# Reading a Two-Helix Binder Against the Exonuclease VII Small Subunit

## The starting design and how it sits

The target is the small subunit of exodeoxyribonuclease 7 from an Acidobacteriota bacterium, part of an enzyme that degrades single-stranded DNA. The chain used here may be one domain of it.

Target sequence: MPTFEENLKALETVVEQLERGDLPLEDSVKLFEQGMALSAACKQDLEAAEGKLQVLMKQQNGKMEAKDLNLE

The binder is a minibinder of 76 residues, folded as two helices joined by a short loop.

Starting design: SEDEEEEYDIEALEEAIKRLEKSVEILEELKKEGADPEEIRRYLRFATIDLKFLLRMIKKAREEIKEREEEAEEEE

Predicted starting complex, target first:
């Protein structure tokens, strides 16, 4: 399975290629569709990383409770 | 209150992805109807701007997660 960094790099390349506008229209549409799929994969990885960060911050009791929205 | 967390917002990512999903459907519909190639290219340019913004949001989210992880480790 591609890693987040691999998907992110591929997405950067897709955007650069689309911005250049050198491709035939059909290829550009396919590339845009690929960019959308890569974005969704990246979002899933970010959601997983966010979940891990929430667990880590909870294990650091004092620091997390001070930043908790309930204390604000 | 701090608003720095607002730049990396899962809800905003989801909305941006929903717009891209709609863009794919519209592009395929335009192709299927035999729309003018210039109309398809113009729409694709707008959709590409949205994709670029999504890319920036993803990069920012990754950086913020990394910074928060590093801060948590350093405070130990």
């Amino acid at each position: 399975m591609p890693t987040f960094e691999e998907n992110l790099k591929a997405l950067e390349t897709v955007v650069e290629q689309l911005e250049r506008g050198d491709l035939p229209l059909e290829d550009s549409v396919k590339l845009f569709e690929q960019g959308m799929a890569l974005s969704a994969a990246c979002k899933q990885d970010l959601e997983a990383a966010e979940g891990k960060l929430q667990v880590l911050m909870k294990q650091q009791n004092g620091k997390m409770e001070a930043k908790d929205l309930n204390l604000e | 209150s701090e608003d720095e967390e607002e730049e990396y917002d899962i809800e905003a990512l989801e909305e941006a992805i929903k717009r891209l999903e709609k863009s794919v459907e519209i592009l395929e519909e335009l192709k299927k109807e035999g729309a003018d190639p210039e109309e398809i290219r113009r729409y694709l340019r707008f959709a590409t701007i949205d994709l670029k913004f999504l890319l920036r949001m993803i990069k920012k989210a990754r950086e913020e997660i990394k910074e928060r992880e590093e801060e948590a480790e350093e405070e130990e």

The target also offers two helices, joined by a loop around Gly21 to Pro24, and the binder lies along both. Binder helix 1 runs past the target's Lys43, Met36 and Phe32. Binder helix 2 starts at the target's Leu25, passes Phe32, Val15 and Leu11, and continues to Phe4, Leu46 and Leu53. Nonpolar side chains such as Leu20, Val24, Leu27, Leu44 and Leu51 fill the middle. Around them, Lys52 and Lys59 pair with the target's Glu19 and Glu12, and Arg62 pairs with its Glu5.

Each change is judged by how a structure prediction model scores the resulting interface, so structures and outcomes alike are computed, not measured. Each step is compared with the baseline, the best design so far, and its substitutions are kept only if it outscores that baseline.

## The acidic flank and the Lys43 edge

Step 1 is E28Q/K52R/A72I. In helix 1, Glu28 sits near the target's Glu33, a like charge. In helix 2, Lys52 packs against the target's Val15 and Glu19 and forms a salt bridge with Glu19. Near the end of that helix, the backbone of Ala72 hydrogen-bonds to the target's Gln60. What does the set do?

Prediction: the new design is superior by the score, and all three substitutions enter the baseline. Gln28 now hydrogen-bonds to Glu33, Arg52 keeps the salt bridge and the Val15 contact, and Ile72 lightly touches Leu53, Leu56, Met57 and Gln60. Relieving the repulsion at Glu33 may help, but the three changes are not separated.

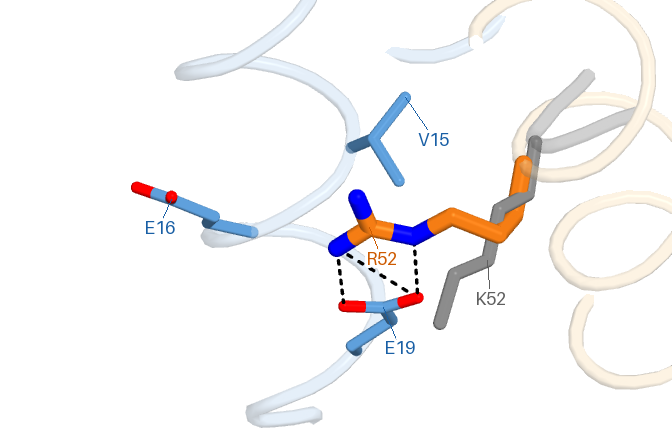
K52R, with the old side chain in gray, the new one in orange and the target's Val15, Glu16 and Glu19 in blue. The close-ups each come from a single predicted structure, whose polar contacts are dashed; the text follows the consensus of the predictions, so the two can differ.

Step 2 is E14Q/I58V/R68E. Glu14 packs on the target's Lys43 but lies close to its Glu47. Ile58 packs on Phe4, Ser39, Cys42 and Leu46 of the target, and Arg68 rests on its Leu53. Can these three be exchanged freely?

Prediction: affinity is expected to stay about the same, and the baseline stands. Gln14 hydrogen-bonds to Lys43 and still packs on it, Val58 holds Phe4, Cys42 and Leu46 while adding Leu8, and Glu68 remains on Leu53. Largely preserved contacts fit the flat result.

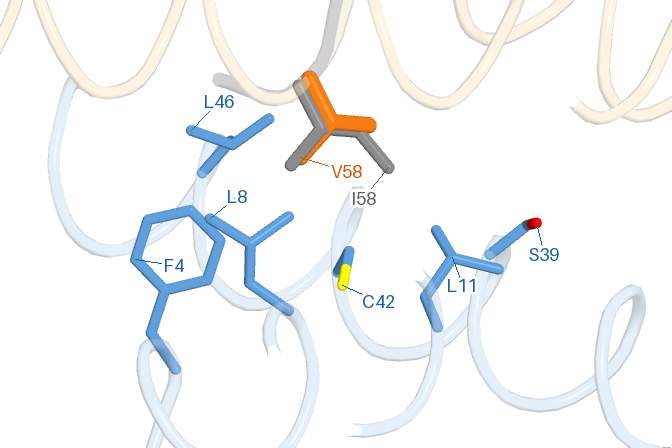
I58V, with the target's Phe4, Leu8, Leu11, Ser39, Cys42 and Leu46.

## The Phe32 core and the Phe4 end

Step 3 is L27V/I40A/R62T, and each new side chain is smaller. Leu27 packs on the target's Phe32, Ile40 on its Leu25, and Arg62 on its Phe4, with a salt bridge to Glu5. How much does the trimming matter?

Prediction: the modelled interface deteriorates, and the baseline is unchanged. Val27 loses Phe32 and only brushes Leu25 and Val29. Ala40 still reaches Leu25, while Thr62 keeps Phe4 but not the salt bridge. The shorter Val27 probably covers Phe32 less well, though the loss cannot be assigned to one substitution.

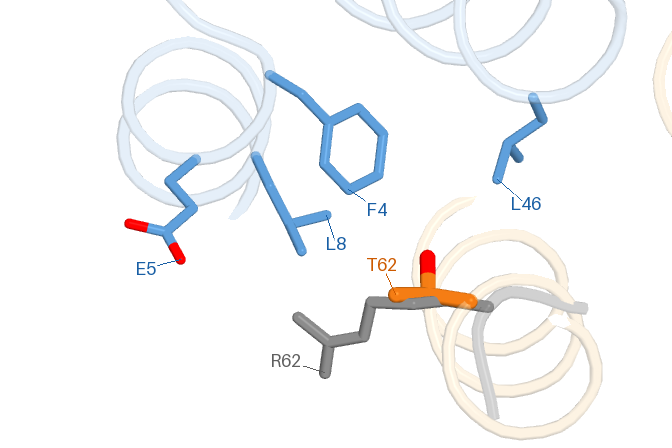
R62T, with the target's Phe4, Glu5, Leu8 and Leu46.

Step 4 is T48F/R62K. Thr48 packs on the target's Leu18 and Glu19, and Arg62 holds Phe4 and Glu5 as before. Does an aromatic ring at 48 add anything?

Prediction: no real change by the score, so neither substitution is kept. Phe48 gains Val15 alongside Leu18 and Glu19, and Lys62, still positively charged, keeps both the Phe4 contact and the salt bridge. The contacts do not explain why the added one brings no predicted gain.

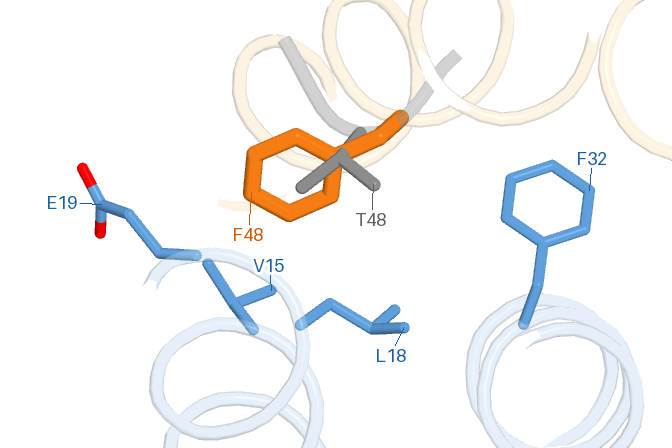
T48F, with the target's Val15, Leu18, Glu19 and Phe32.

Step 5 is I17P/L20F/R68K. Ile17, midway along helix 1, packs on the target's Lys43. One turn on, Leu20 packs on Phe32 and Met36, and far along helix 2 Arg68 packs on Leu53. What happens when all three change?

Prediction: a large loss in affinity is expected, and the baseline stays. Yet Pro17, Phe20 and Lys68 touch the same target residues as their predecessors, so the contacts do not explain the drop. Proline in the middle of a helix usually disrupts it, which is a likely cause, although the larger Phe20 came along with it.

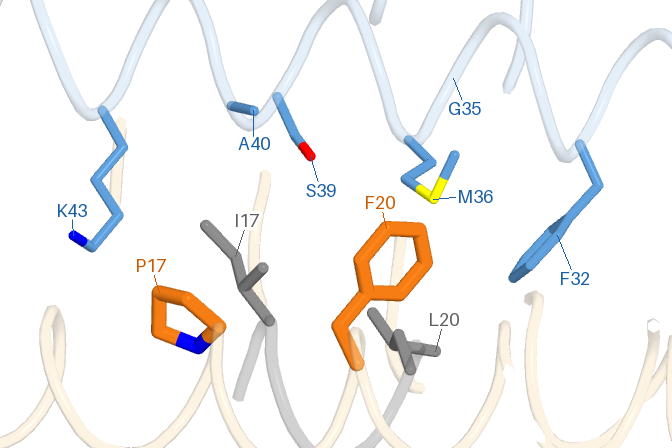
L20F and I17P, with the target's Phe32, Gly35, Met36, Ser39, Ala40 and Lys43.

## The Leu53 end and the central groove

Step 6 is K31L/I65V/R68V. Lys31 packs on the target's Val29, Ile65 on its Leu46 and Ala49, and Arg68 on its Leu53. Does a more nonpolar rim help?

Prediction: the score is essentially level, and the baseline holds. Leu31 reaches Glu26 as well as Val29, Val65 moves to Leu53, and Val68 stays on Leu53. Elsewhere, Leu27 trades Phe32 for Val29. Contacts won and lost may roughly cancel.

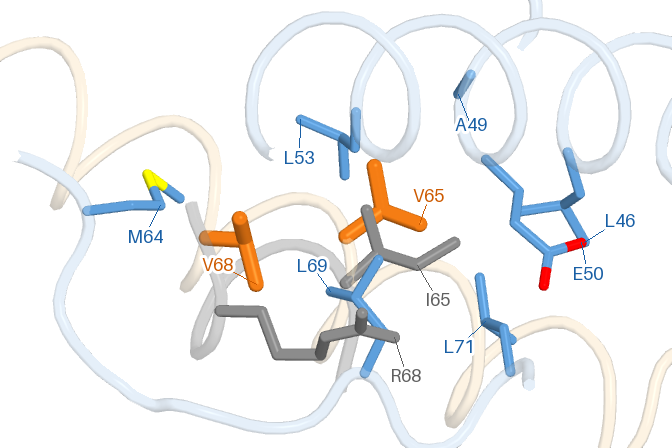
I65V and R68V, with the target's Leu46, Ala49, Glu50, Leu53, Met64, Leu69 and Leu71.

Step 7 is Y8F/L51F/I65V. Tyr8 makes only light contact with the target's Glu50. Leu51 sits in the central groove against Val15, Phe32 and Gly35, and Ile65 packs on Leu46 and Ala49. Is there room for a ring at 51?

Prediction: the design is inferior by the score, and nothing is carried forward. Phe51 actually gains Leu11, Leu18 and Met36, Phe8 settles on Glu50, and Val65 touches Ala49 and Leu53. Meanwhile Ser23 loses Phe32, Val24 loses Glu33 and Leu54 loses Ser39. The larger ring may be crowding its neighbors, but the step does not isolate it.

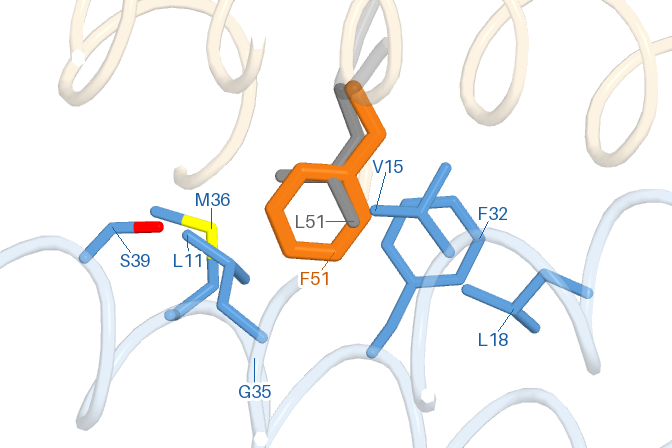
L51F, with the target's Leu11, Val15, Leu18, Phe32, Gly35, Met36 and Ser39.

Step 8 is L13Q/V24T. Leu13 lightly touches the target's Leu46, and Val24 packs on its Phe32 and Glu33. Can helix 1 take polar groups here?

Prediction: lower affinity, so the baseline remains. Gln13 makes no steady contact with the target, and Thr24 merely grazes Phe32 and Met36. Polar side chains probably suit these nonpolar neighbors poorly, though the two losses are not separated.

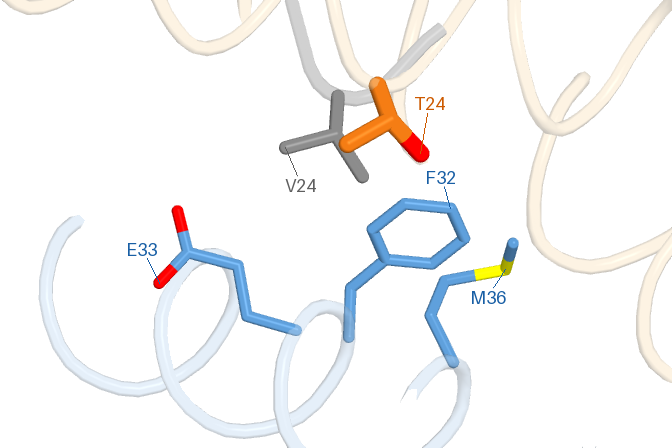
V24T, with the target's Phe32, Glu33 and Met36.

Step 9 is I17R/R52W. Ile17 packs on the target's Lys43, and Arg52 packs on Val15 while pairing with Glu19. What follows when a charge appears at one site and vanishes at the other?

Prediction: these substitutions are expected to reduce affinity, and both are dropped. Arg17 packs on Ala40 and Lys43, while Trp52 keeps Val15 but loses the salt bridge. Charge offers a likely reason at both sites, since Arg17 meets a like charge and Trp52 cannot pair with Glu19.

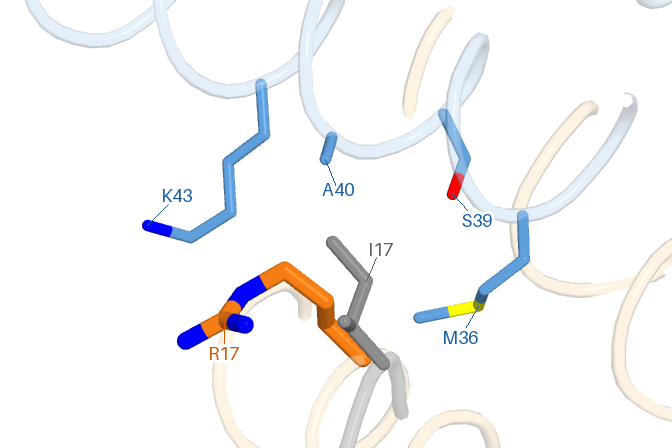
I17R, with the target's Met36, Ser39, Ala40 and Lys43.

## The Glu50 side and the two helix ends

Step 10 is E6L/R62A. Glu6, near the start of helix 1, has no steady contact with the target. Arg62 packs on the target's Phe4 and forms a salt bridge with Glu5. Is the exchange worth making?

Prediction: the modelled interface improves, and Leu6 and Ala62 join the baseline. Leu6 now packs on Glu50, while Ala62 keeps Phe4 and gives up the salt bridge. That salt bridge therefore seems dispensable, and the new contact at Leu6 may help, but the two effects cannot be told apart.

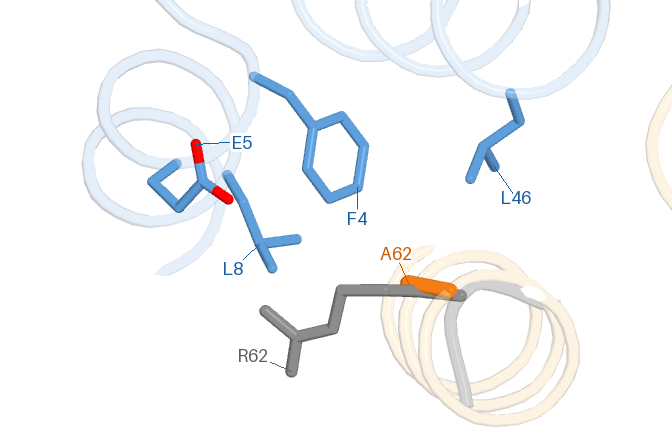
R62A, with the target's Phe4, Glu5, Leu8 and Leu46.

Step 11 is V24L/I65V. Val24 packs on the target's Phe32 and Met36, and Ile65 on its Leu46, Ala49 and Leu53. Does it matter which nonpolar side chain sits at each site?

Prediction: hardly, as the score stays about level and the baseline is kept. Leu24 holds Phe32 and swaps Met36 for Glu33, and Val65 keeps Ala49 and Leu53. Both sites stay nonpolar, which probably accounts for the small effect.

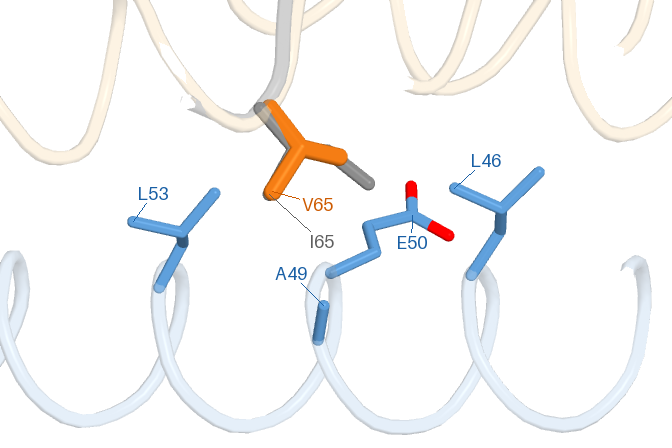
I65V, with the target's Leu46, Ala49, Glu50 and Leu53.

Step 12 is E7L/E21Q. Glu7 lightly touches the target's Glu50, and Glu21 its Met36. What is the effect of removing both negative charges?

Prediction: affinity is about unchanged, and the baseline stands. Leu7 has no steady contact, and Gln21 grazes Met36 just as Glu21 does. Side chains that touch so little probably have little to lose.

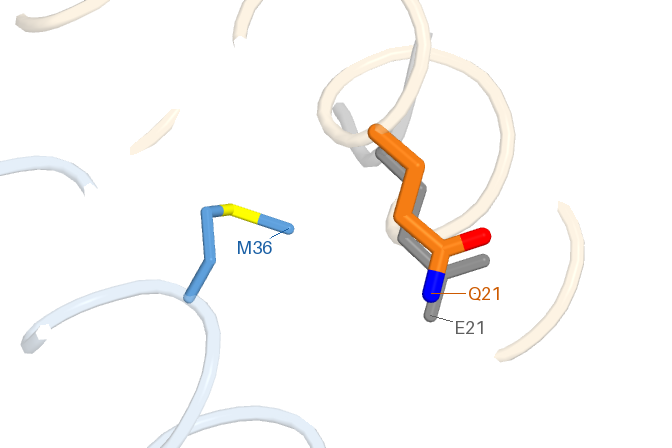
E21Q, with the target's Met36.

Step 13 is I40T/I65V/E75A. Ile40 packs on the target's Leu25, Ile65 on Leu46, Ala49 and Leu53, and Glu75 hydrogen-bonds to Gln60. Are these contacts needed?

Prediction: the score barely distinguishes the two designs, and the baseline is retained. Thr40 stays on Leu25, Val65 keeps only Ala49, and Ala75 lightly touches Gln60 without the hydrogen bond. Ile10 gains Leu46 and Glu47, and Ile72 gains Met57, which may offset the losses.

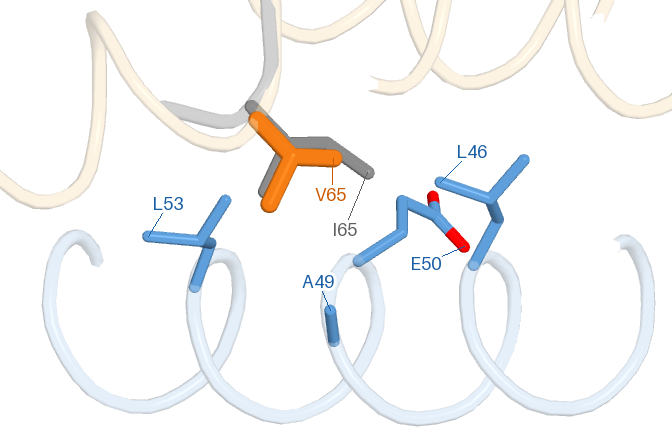
I65V, with the target's Leu46, Ala49, Glu50 and Leu53.

Step 14 is T48Y/K59Y/I65M. Thr48 packs on the target's Leu18 and Glu19, Lys59 packs on Leu8 and pairs with Glu12, and Ile65 sits on Leu46, Ala49 and Leu53. Do larger side chains serve better?

Prediction: a loss in affinity, with the baseline unchanged. Tyr48 adds Val15, Met65 adds Glu50, and Tyr59 packs on Leu8 and Glu12 with a hydrogen bond to Glu12. What disappears is the positive charge facing Glu12, a plausible but unisolated cause.

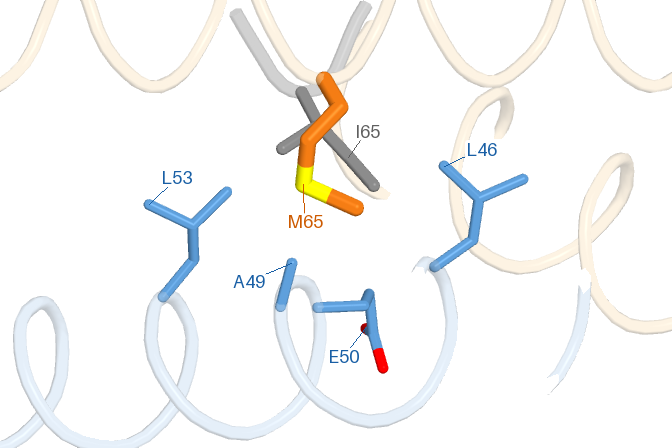
I65M, with the target's Leu46, Ala49, Glu50 and Leu53.

## The outer rim and the Glu12 side

Step 15 is D3S/E7R. Asp3 packs on the target's Met57, and Glu7 lightly touches its Glu50. Would a positive charge near Glu50 be rewarded?

Prediction: no clear change, so the baseline holds. Ser3 leaves Met57 and hydrogen-bonds to Gln54, while Arg7 touches Glu50 as lightly as Glu7 does. Opposite charge probably counts for little when the contact is this slight.

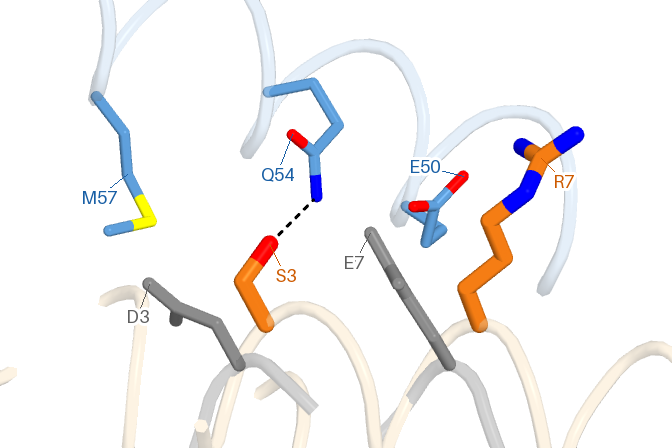
D3S and E7R, with the target's Glu50, Gln54 and Met57.

Step 16 is E21V/I58V. Glu21 grazes the target's Met36, and Ile58 packs on Phe4, Ser39 and Cys42. Does a nonpolar residue at 21 pay off?

Prediction: the design scores about the same, and neither change is adopted. Val21 now packs on Met36, and Val58 keeps Phe4 and Cys42 while exchanging Ser39 for Leu46. Valine and isoleucine are close in character, which fits the small effect at 58.

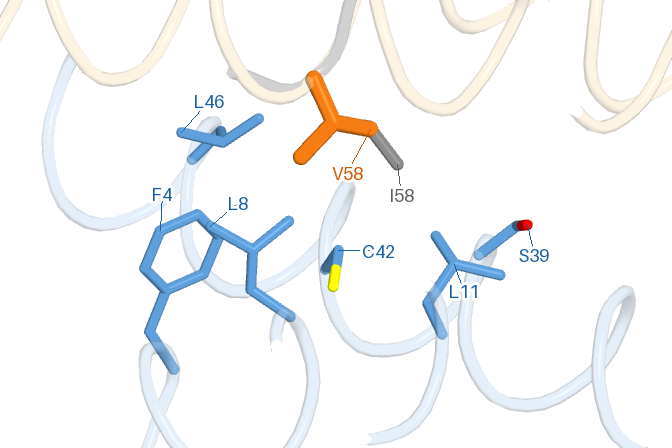
I58V, with the target's Phe4, Leu8, Leu11, Ser39, Cys42 and Leu46.

Step 17 is E14N/K31G. Glu14 packs on and pairs with the target's Lys43, close to Glu47. Lys31 pairs with Glu26 and packs on Val29. What is lost without these two charges?

Prediction: little, since affinity is about level and the baseline remains. Asn14 hydrogen-bonds to Lys43 and still packs on it, whereas Gly31 has no steady contact. The salt bridge at Lys31 seems to carry little weight, unless the two changes offset each other.

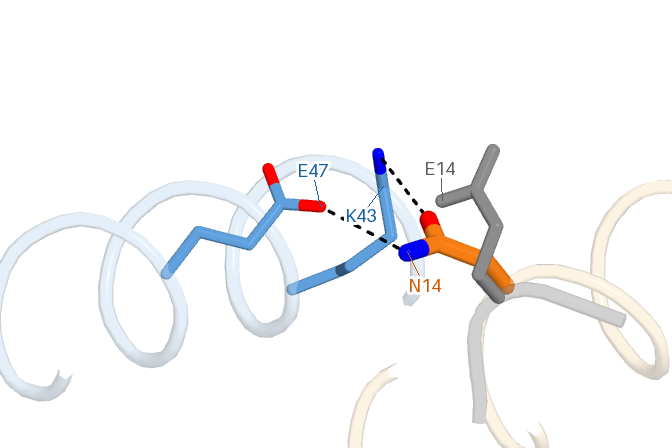
E14N, with the target's Lys43 and Glu47.

Step 18 is T48W/K59F/A62W. Thr48 packs on the target's Leu18 and Glu19, Lys59 packs on Leu8 and pairs with Glu12, and Ala62 packs on Phe4. Can this face of helix 2 hold three aromatic residues?

Prediction: the modelled interface deteriorates badly, and the baseline stays. Trp48 hydrogen-bonds to the backbone of Val15 and adds Phe32, and Trp62 adds Leu46. Phe59, however, only brushes Leu8 and loses the Glu12 salt bridge, and Arg52 loses its own with Glu19. Those lost charge pairs are a likely part of the cause, though no single substitution can be blamed.

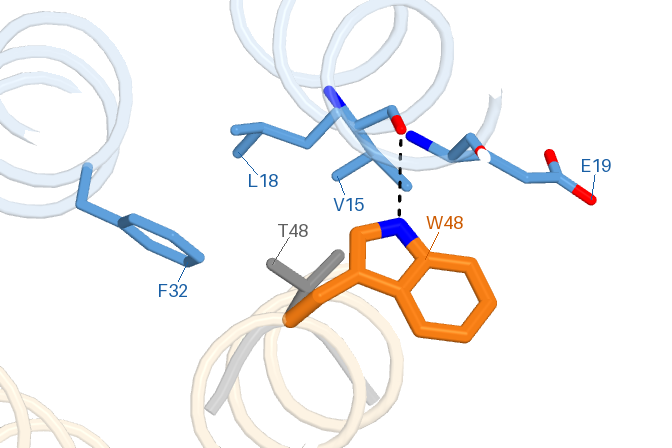
T48W, with the target's Val15, Leu18, Glu19 and Phe32.

Step 19 is D3L/I65L. Asp3 packs on the target's Met57, and Ile65 on Leu46, Ala49 and Leu53. Does leucine improve either end?

Prediction: neither gain nor loss of note, and the baseline is kept. Leu3 stays on Met57, and Leu65 holds Leu46 and Ala49 while trading Leu53 for Glu50. Position 65 remains nonpolar, in keeping with the flat result.

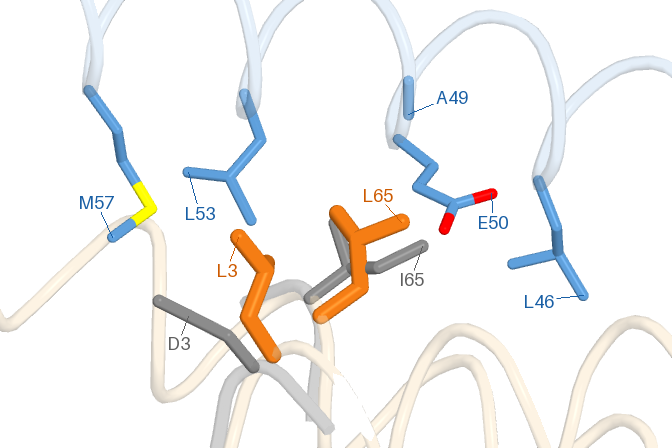
I65L and D3L, with the target's Leu46, Ala49, Glu50, Leu53 and Met57.

## The best design and what this target wants

The overall best is the baseline left by step 10, which carries E6L, E28Q, K52R, R62A and A72I. It is far superior to the starting design by the score.

Final design: SEDEELEYDIEALEEAIKRLEKSVEILQELKKEGADPEEIRRYLRFATIDLRFLLRMIKKAAEEIKEREEEIEEEE

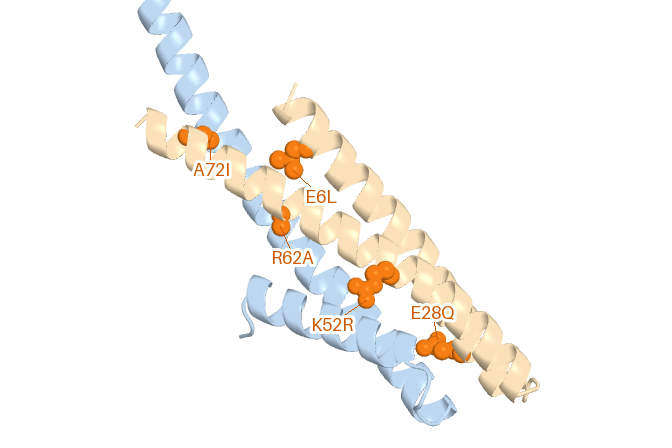
The whole final complex, with the target in pale blue, the binder in pale orange and the side chains that differ from the start as orange spheres.

The predictions favor a nonpolar core facing the target's Phe32, Met36 and Val15. Positions 20, 24, 27, 44 and 51 supply it. At 24, valine and leucine score alike, while threonine appears in a losing step. Leucine is the safer choice at 27 and 51, since valine at 27 and phenylalanine at 51 both belong to losing steps. Position 58 accepts isoleucine or valine against Phe4 and Cys42. Position 65 accepts isoleucine, valine or leucine near Ala49, while methionine has appeared only in a losing step.

Around that core, the target's acidic residues call for positive charge. Arginine at 52 faces Glu19 and lysine at 59 faces Glu12, and every step that puts an aromatic residue at either site loses. Near Glu33, the best design has neutral glutamine at 28. Beside Lys43, position 17 is best left as isoleucine, avoiding arginine and above all proline. Position 14 tolerates glutamate, glutamine or asparagine.

Other sites are more forgiving. Alanine at 62 is enough to touch Phe4, and leucine at 6 may help beside Glu50. Positions 3, 7, 21 and 31 change with little predicted effect. At 48, threonine is sufficient: phenylalanine adds nothing, and tyrosine and tryptophan occur only in losing steps. More contact is not always better here, because several steps gain contacts and still score worse. Most substitutions were tried in company, so these preferences are best tested one at a time.